Mutating a nanobody against a serine/threonine-protein phosphatase

The target is a serine/threonine-protein phosphatase from Dikarya: MPGLPSSVDLDECISRLYKKELLAESVIEAICAKTKELLMQESNVVHVQAPVTVVGDIHGQFYDLIEIFKIGGYCPDTNYLFLGDYVDRGMFSVETISLLVCLKLRYPTRVHLIRGNHESRGVTQSYGFYTECSRKYGNANVWHYFTDMFDFLTLSVVINNDIFCVHGGLSPSIHSIDQIKIIDRFREIPHEGPMADLVWSDPDPERDEFSLSPRGAGYTDSGRSHTKAPWPISSGATPTRNVTNSASLRAARDTLSVRRSSRSFSR

The starting nanobody, numbered sequentially along its chain: QVQLVESGGGLVQSGDSLRLSCTASGRAVRDLHMGWYRQAPGKRRELVADINLEGKIYYADSVKGRFTISRDNTKDTVYLQMNSLKPEDTAVYYCNAFDFSARKEYWGKGTQVTVSS

Predicted structure:
Amino acid sequence: MPGLPSSVDLDECISRLYKKELLAESVIEAICAKTKELLMQESNVVHVQAPVTVVGDIHGQFYDLIEIFKIGGYCPDTNYLFLGDYVDRGMFSVETISLLVCLKLRYPTRVHLIRGNHESRGVTQSYGFYTECSRKYGNANVWHYFTDMFDFLTLSVVINNDIFCVHGGLSPSIHSIDQIKIIDRFREIPHEGPMADLVWSDPDPERDEFSLSPRGAGYTDSGRSHTKAPWPISSGATPTRNVTNSASLRAARDTLSVRRSSRSFSR
Amino acid sequence: QVQLVESGGGLVQSGDSLRLSCTASGRAVRDLHMGWYRQAPGKRRELVADINLEGKIYYADSVKGRFTISRDNTKDTVYLQMNSLKPEDTAVYYCNAFDFSARKEYWGKGTQVTVSS
Repeated sequence: MPGLPSSVDLDECISRLYKKELLAESVIEAICAKTKELLMQESNVVHVQAPVTVVGDIHGQFYDLIEIFKIGGYCPDTNYLFLGDYVDRGMFSVETISLLVCLKLRYPTRVHLIRGNHESRGVTQSYGFYTECSRKYGNANVWHYFTDMFDFLTLSVVINNDIFCVHGGLSPSIHSIDQIKIIDRFREIPHEGPMADLVWSDPDPERDEFSLSPRGAGYTDSGRSHTKAPWPISSGATPTRNVTNSASLRAARDTLSVRRSSRSFSR
Repeated sequence: QVQLVESGGGLVQSGDSLRLSCTASGRAVRDLHMGWYRQAPGKRRELVADINLEGKIYYADSVKGRFTISRDNTKDTVYLQMNSLKPEDTAVYYCNAFDFSARKEYWGKGTQVTVSS
């Protein structure tokens, strides 16, 4: 496994990225390789202790990400769980994912990254990230580095053994968290099945996020219907609660706040 | 294996137009993410325009309104119409294809465009 070259200083990388300065292509290769190594050690279900701030879609909205940090606190002062969809649609997907990767490497126990449906080769070819990488670097190499790394992102998080967090929703094939732990995740998101169900988000009521990609994971097969996100988050009524990217979180949550990059929630 | 052959480059005066063509073989153009890049001496290669499989188009800010990318799936050819050329458009122009199913990038040999004042 390649380590970080001696010329890669994570604190300098983070400082540059806060100024929205791109990292060199060779630095991107190095941080992606190291992040794959780190993520290989993580379970498909990562256990996290509160307090933690949960953040939904970002979609390349770099200034929204910075505003979240201004309000909620910068790493390492605040622990963060990101629910996926870091890239596509927005203009600054490269800067956004580069910053999150550097923060994950710098603070691996304080920053947690879940895979969304946009962390895939199929979706990123259609929704902007491929072209953004090509524009900013003059070739497809950076896109390869990031999408290879996306295969290693965890599928879900449990906060305080109580709150289940996933990008998309529950699968009809999954009846316990233990069944998630045995999924072979180190691959492209398949067209169907339990992994696909976990990573595909529900339709946004204000946007139809599922409607158009025959090449997106989980939606490239004819005859396949998209899956609604799981149940609404219930307030103190059950021992297990769910947080999804597209659901409003109900804070039973002295120790939890939720941010979405395009829509904000408060505690 | 995808092969890309560019044509249509040359020497022109400022304000002139050129049309570049890129013909693909080995895969249908409709199944490829096609792009035009350019590289001026001493500069990094930059994306000029691309067109994805669904027909969504991107233009670099420096060429918006002057350049048009299009494709003809029946001829497996992608075009770059370059109007109102400026000396800063002088570069080698490269056709690029990305095959997402094979996860492979392909480059043409390039064609020189020189715009004199």

All structures and binding outcomes here are computational predictions, and none has been measured.

Q: Round 1 makes F98H in the nanobody's CDR3, where Phe98 rests against the target's Tyr130, Ala140, Trp143 and His144. Which way does affinity shift?

A: Upward, by prediction. His98 loses Ala140 but keeps the three aromatic neighbors and adds a hydrogen bond to Tyr130. A ring that can both pack and hydrogen-bond probably suits this patch. This design becomes the parent for further mutations.

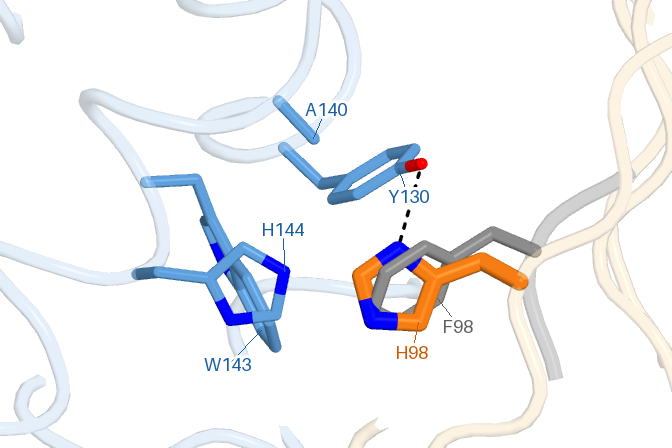
F98H beside target Tyr130, Ala140, Trp143 and His144, with the old side chain gray, the new one orange and target residues blue. In every panel, a dashed line is a polar contact in that particular model; the text counts only contacts that most of the models share.

Q: In CDR2, Asp50 hydrogen-bonds to the target's Thr131. Would D50I help or hurt?

A: It is predicted to hurt badly, and no reliable bound structure emerges. Isoleucine cannot make that bond, and in this parent perhaps nothing compensates. The parent stays.

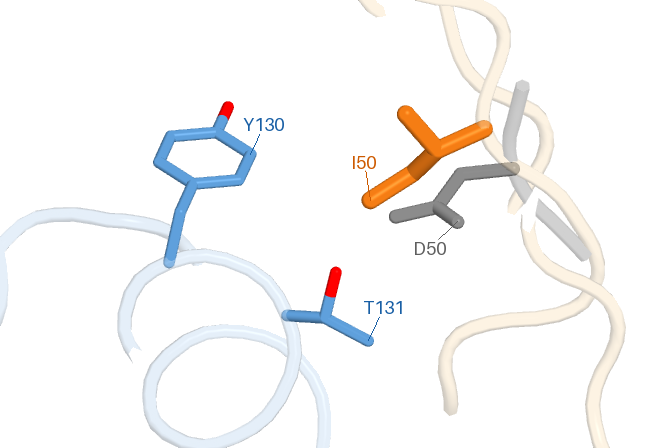
D50I near target Tyr130 and Thr131.

Q: Tyr58, also in CDR2, lies against the target's Thr131 and Arg135. After Y58R, how does the nanobody compare with the parent?

A: Its predicted binding is far worse, with an uncertain pose. Losing the flat ring may be costly, as may placing a positive charge beside Arg135. Tyr58 is kept.

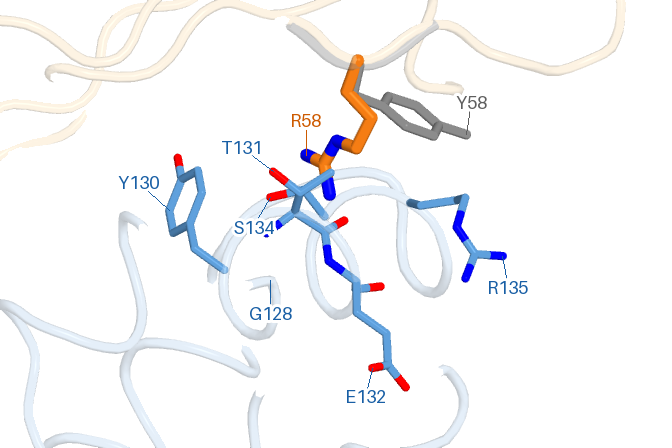
Y58R overlaid on the parent's pose, near target Thr131 and Arg135.

Q: Phe100 in CDR3 contacts the target's Gln125, Tyr130 and Trp143. Where does F100T send affinity?

A: Sharply down, in the prediction, and the complex cannot be modelled with confidence. Threonine is probably too small and polar to cover this largely aromatic surface. The parent is unchanged.

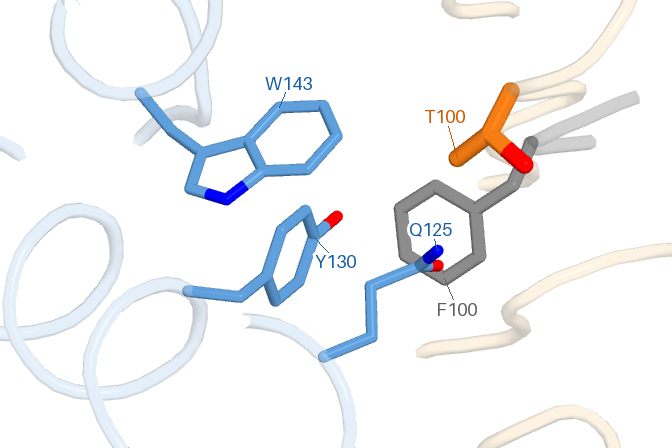
F100T beside target Gln125, Tyr130 and Trp143.

Q: CDR3's Arg103 sits close to another positive charge, the target's Arg121. Does R103Y help or hurt?

A: It is expected to hurt, so it is dropped. Removing a repulsion sounds useful, but the target's acidic Asp148 is also nearby and may favor arginine. With no dependable pose, that is an inference.

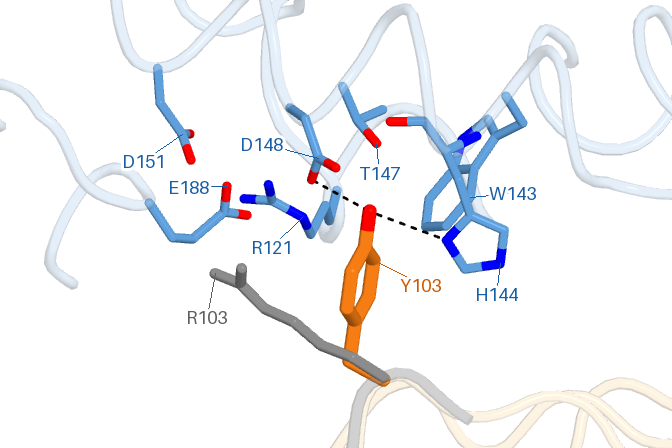
R103Y near target Arg121, His144 and Asp148.

Q: Round 6 combines K56R+F100S+E105K. Lys56 in CDR2 grazes the target's Ser126, Phe100 lies on Gln125, Tyr130 and Trp143, and Glu105 in CDR3 brushes Tyr130, Ala140 and His144. How does the variant compare?

A: It is predicted to bind far worse, and its placement is unresolved. Serine at 100 echoes the threonine result, though no single mutation can be blamed. None is kept.

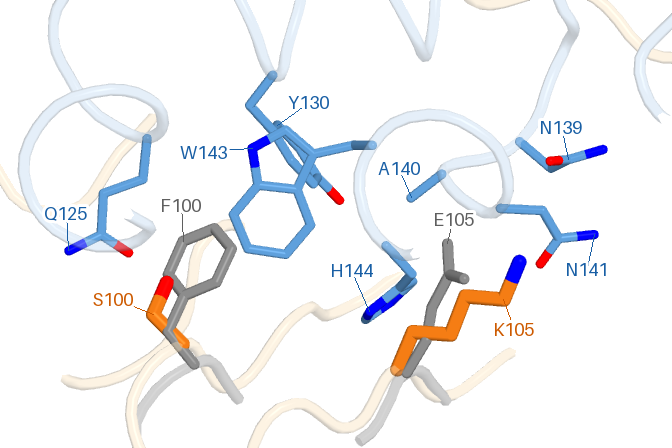
F100S+E105K overlaid on the parent's pose, near target Gln125, Tyr130, Ala140, Trp143 and His144.

Q: F100Q puts a longer polar side chain where Phe100 meets the target's Gln125, Tyr130 and Trp143. Which way does affinity move?

A: It likely drops steeply, again without a trustworthy pose. Extra reach is no rescue, which suggests the site wants a hydrophobic group. The parent stands.

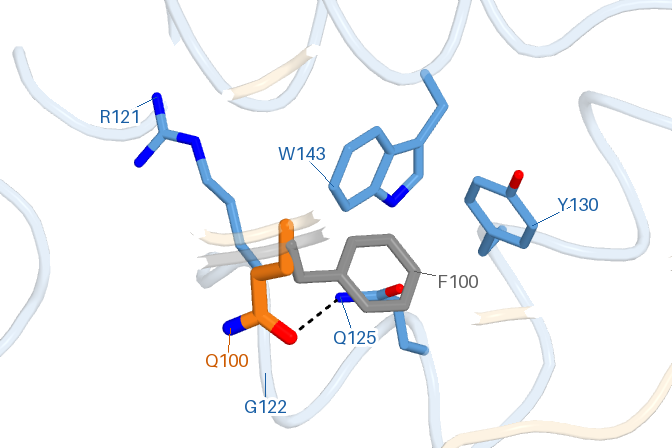
F100Q beside target Gln125, Tyr130 and Trp143.

Q: R103E reverses the charge that the nanobody's Arg103 presents to the target's Arg121. Help or hurt?

A: It hurts greatly in the prediction, and no convincing complex forms. Glutamate might attract Arg121, but repulsion from the target's Asp148, Asp151 and Glu188 could outweigh that. Arg103 remains.

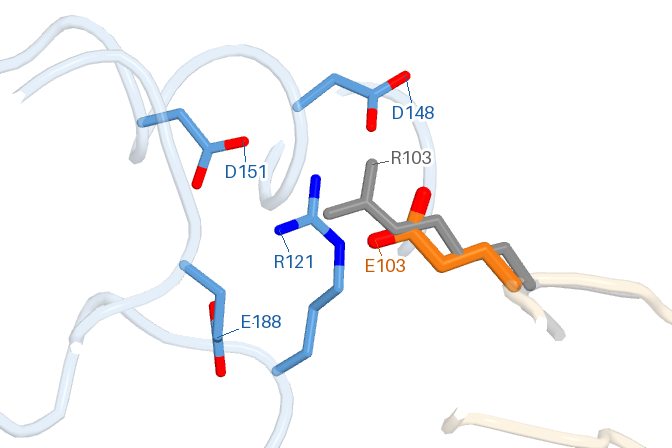
R103E near target Arg121, Asp148, Asp151 and Glu188.

Q: Glu54 in CDR2 hydrogen-bonds to the target's Ser126. How does E54W compare with the parent?

A: Modelled binding is much weaker, and the pose is in doubt. Tryptophan replaces a good hydrogen-bond acceptor with a bulky ring that may not fit. It is discarded.

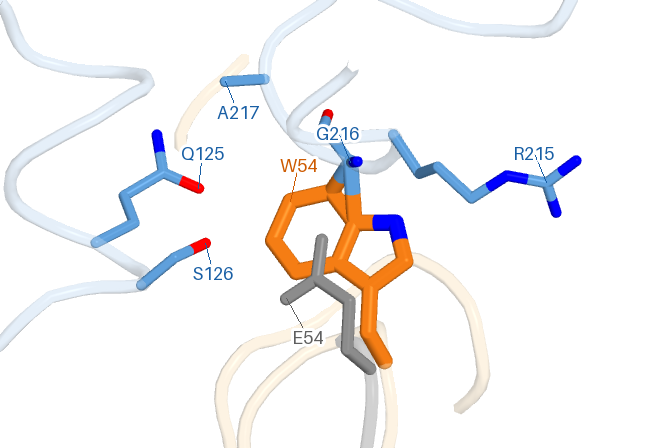
E54W near target Gln125 and Ser126.

Q: Round 10 tries D50E+Y58I+E105G. Asp50 bonds to the target's Thr131, Tyr58 covers Thr131 and Arg135, and Glu105 only skims Tyr130, Ala140 and His144. Does affinity rise or fall?

A: It likely falls a long way, with no firm pose to inspect. A longer acid and a missing ring could both disturb the fit around Thr131, but the three effects cannot be separated. The parent carries on.

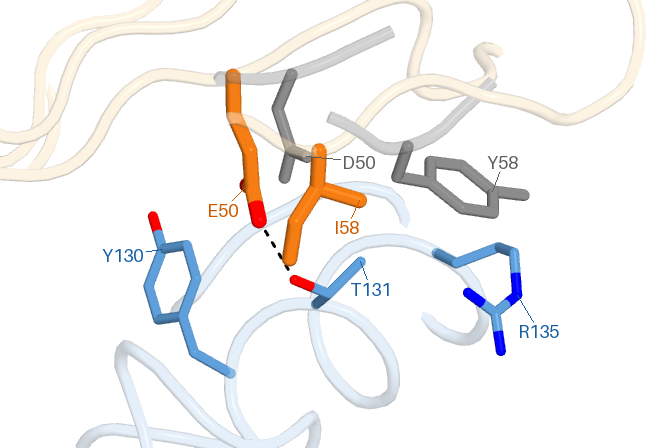
D50E+Y58I near target Tyr130, Thr131 and Arg135.

Q: Round 11 makes D50I+F100I+E105Q. These replace Asp50's bond to the target's Thr131, Phe100's packing on Gln125, Tyr130 and Trp143, and Glu105's faint contact with Tyr130, Ala140 and His144. Would the set help or hurt?

A: It is predicted to help greatly, and this is the new parent. Ile50 now packs against Tyr130, while Ile100 keeps Gln125 and Trp143. Gln105 settles on Ala140 and hydrogen-bonds to its backbone and to the target's Asn141.

Elsewhere, the nanobody's His33 reaches target Gln125, Lys56 bonds to the backbone of target Ser126, and Arg103 meets target His144, while Tyr58 leaves Arg135. Since D50I alone fared so poorly, its effect seems to depend on its companions. Ile50 may take over the Tyr130 contact that position 100 gives up, but the credit belongs to the set.

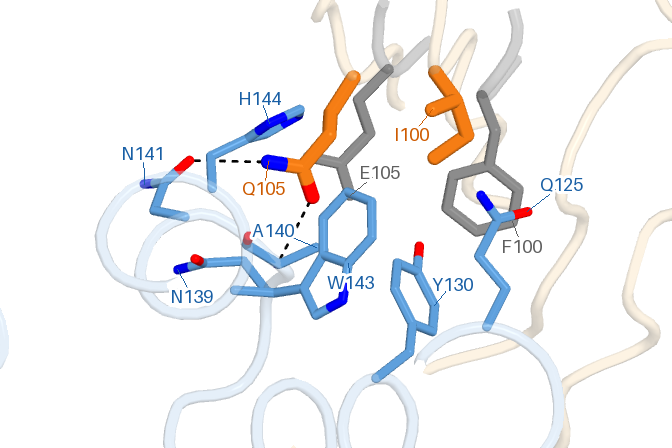
F100I+E105Q near target Gln125, Tyr130, Ala140, Asn141 and Trp143.

Q: Next comes H33W+Y58L+R103Q. His33 in CDR1 touches the target's Gln125 and Tyr130, and Tyr58 touches Thr131. Arg103, still near Arg121, rests on His144 and forms a salt bridge with Asp148. How does the variant compare?

A: It is expected to bind far worse, and no clear pose is found. Glutamine cannot keep the salt bridge, tryptophan may crowd its site, and leucine lacks the ring. Any could contribute, and all are dropped.

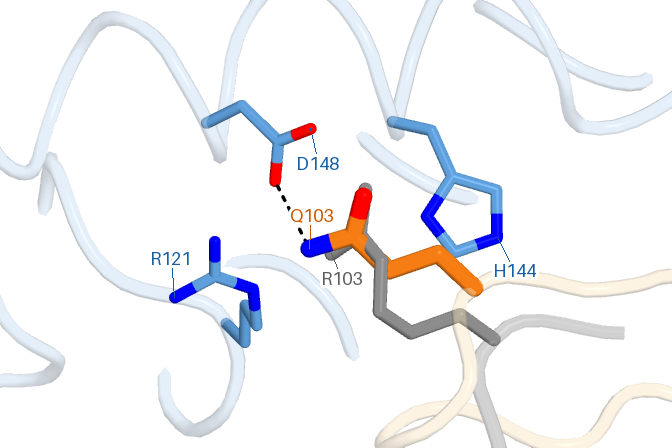
R103Q near target Arg121, His144 and Asp148.

Q: H33M changes only the CDR1 residue lying on the target's Gln125 and Tyr130. In which direction does affinity go?

A: Upward, according to the model. Met33 has the same partners, and the nanobody's Asn52 gains a hydrogen bond to target Ser126. A flexible, nonpolar chain may fit more snugly, though the contacts do not establish that. This becomes the parent.

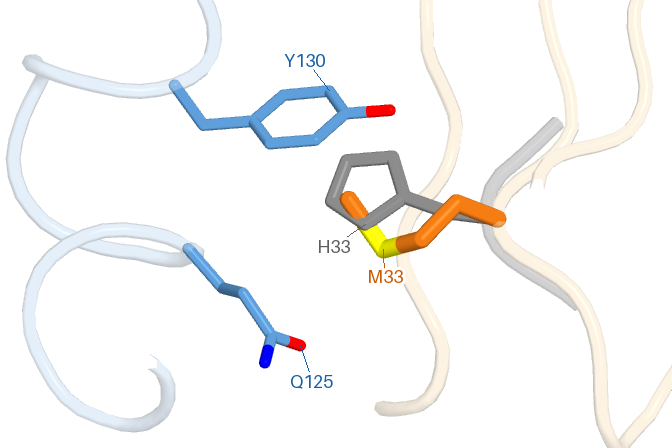
H33M beside target Gln125 and Tyr130.

Q: Tyr58 still rests on the target's Thr131. Does Y58L alone help or hurt?

A: Predicted binding suffers badly. Leu58 makes only glancing contact with target Gln125, Ser126 and Thr131, and Asn52 loses its bond to Ser126. The framework's Tyr37 and Leu47 gain packing on target Ser134 and Thr131, respectively, apparently too little to compensate. Tyrosine's broad ring probably supplies a fit that leucine cannot, so it stays.

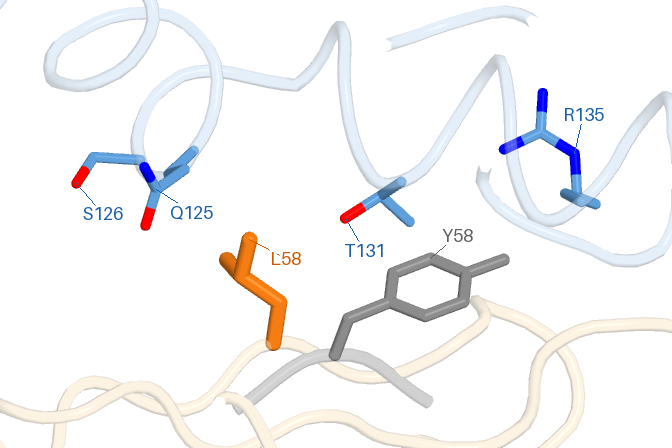
Y58L near target Gln125, Ser126, Thr131 and Arg135.

The best design overall comes from round 13 and carries H33M+D50I+F98H+F100I+E105Q. It has a confidently modelled interface and is predicted to bind far better than the start.

Its sequence: QVQLVESGGGLVQSGDSLRLSCTASGRAVRDLMMGWYRQAPGKRRELVAIINLEGKIYYADSVKGRFTISRDNTKDTVYLQMNSLKPEDTAVYYCNAHDISARKQYWGKGTQVTVSS

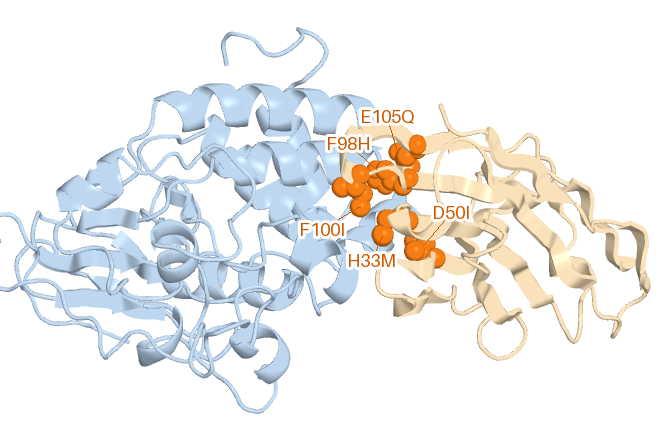
The final complex, with the target pale blue, the nanobody pale orange and the mutated side chains as orange spheres.

The predictions favor covering the target's Gln125, Tyr130 and Trp143 with hydrophobic side chains, here the nanobody's Met33, Ile50 and Ile100, with the isoleucines introduced alongside Gln105. Position 98 suits a ring that also hydrogen-bonds, as histidine does to target Tyr130 and His144.

Around that core, they favor Tyr58 on target Thr131, Arg103 paired with Asp148, a neutral amide at 105 for Ala140 and Asn141, and polar residues at 52 and 56 for Ser126. The framework's Tyr37, Arg45, Leu47 and Trp107 support the fit along target Ser134, Arg135, Gly138 and Asn139.

They disfavor polar residues at 100, tryptophan at 54, D50I by itself, and every tested replacement of Tyr58 or Arg103, even though that arginine sits beside a like charge.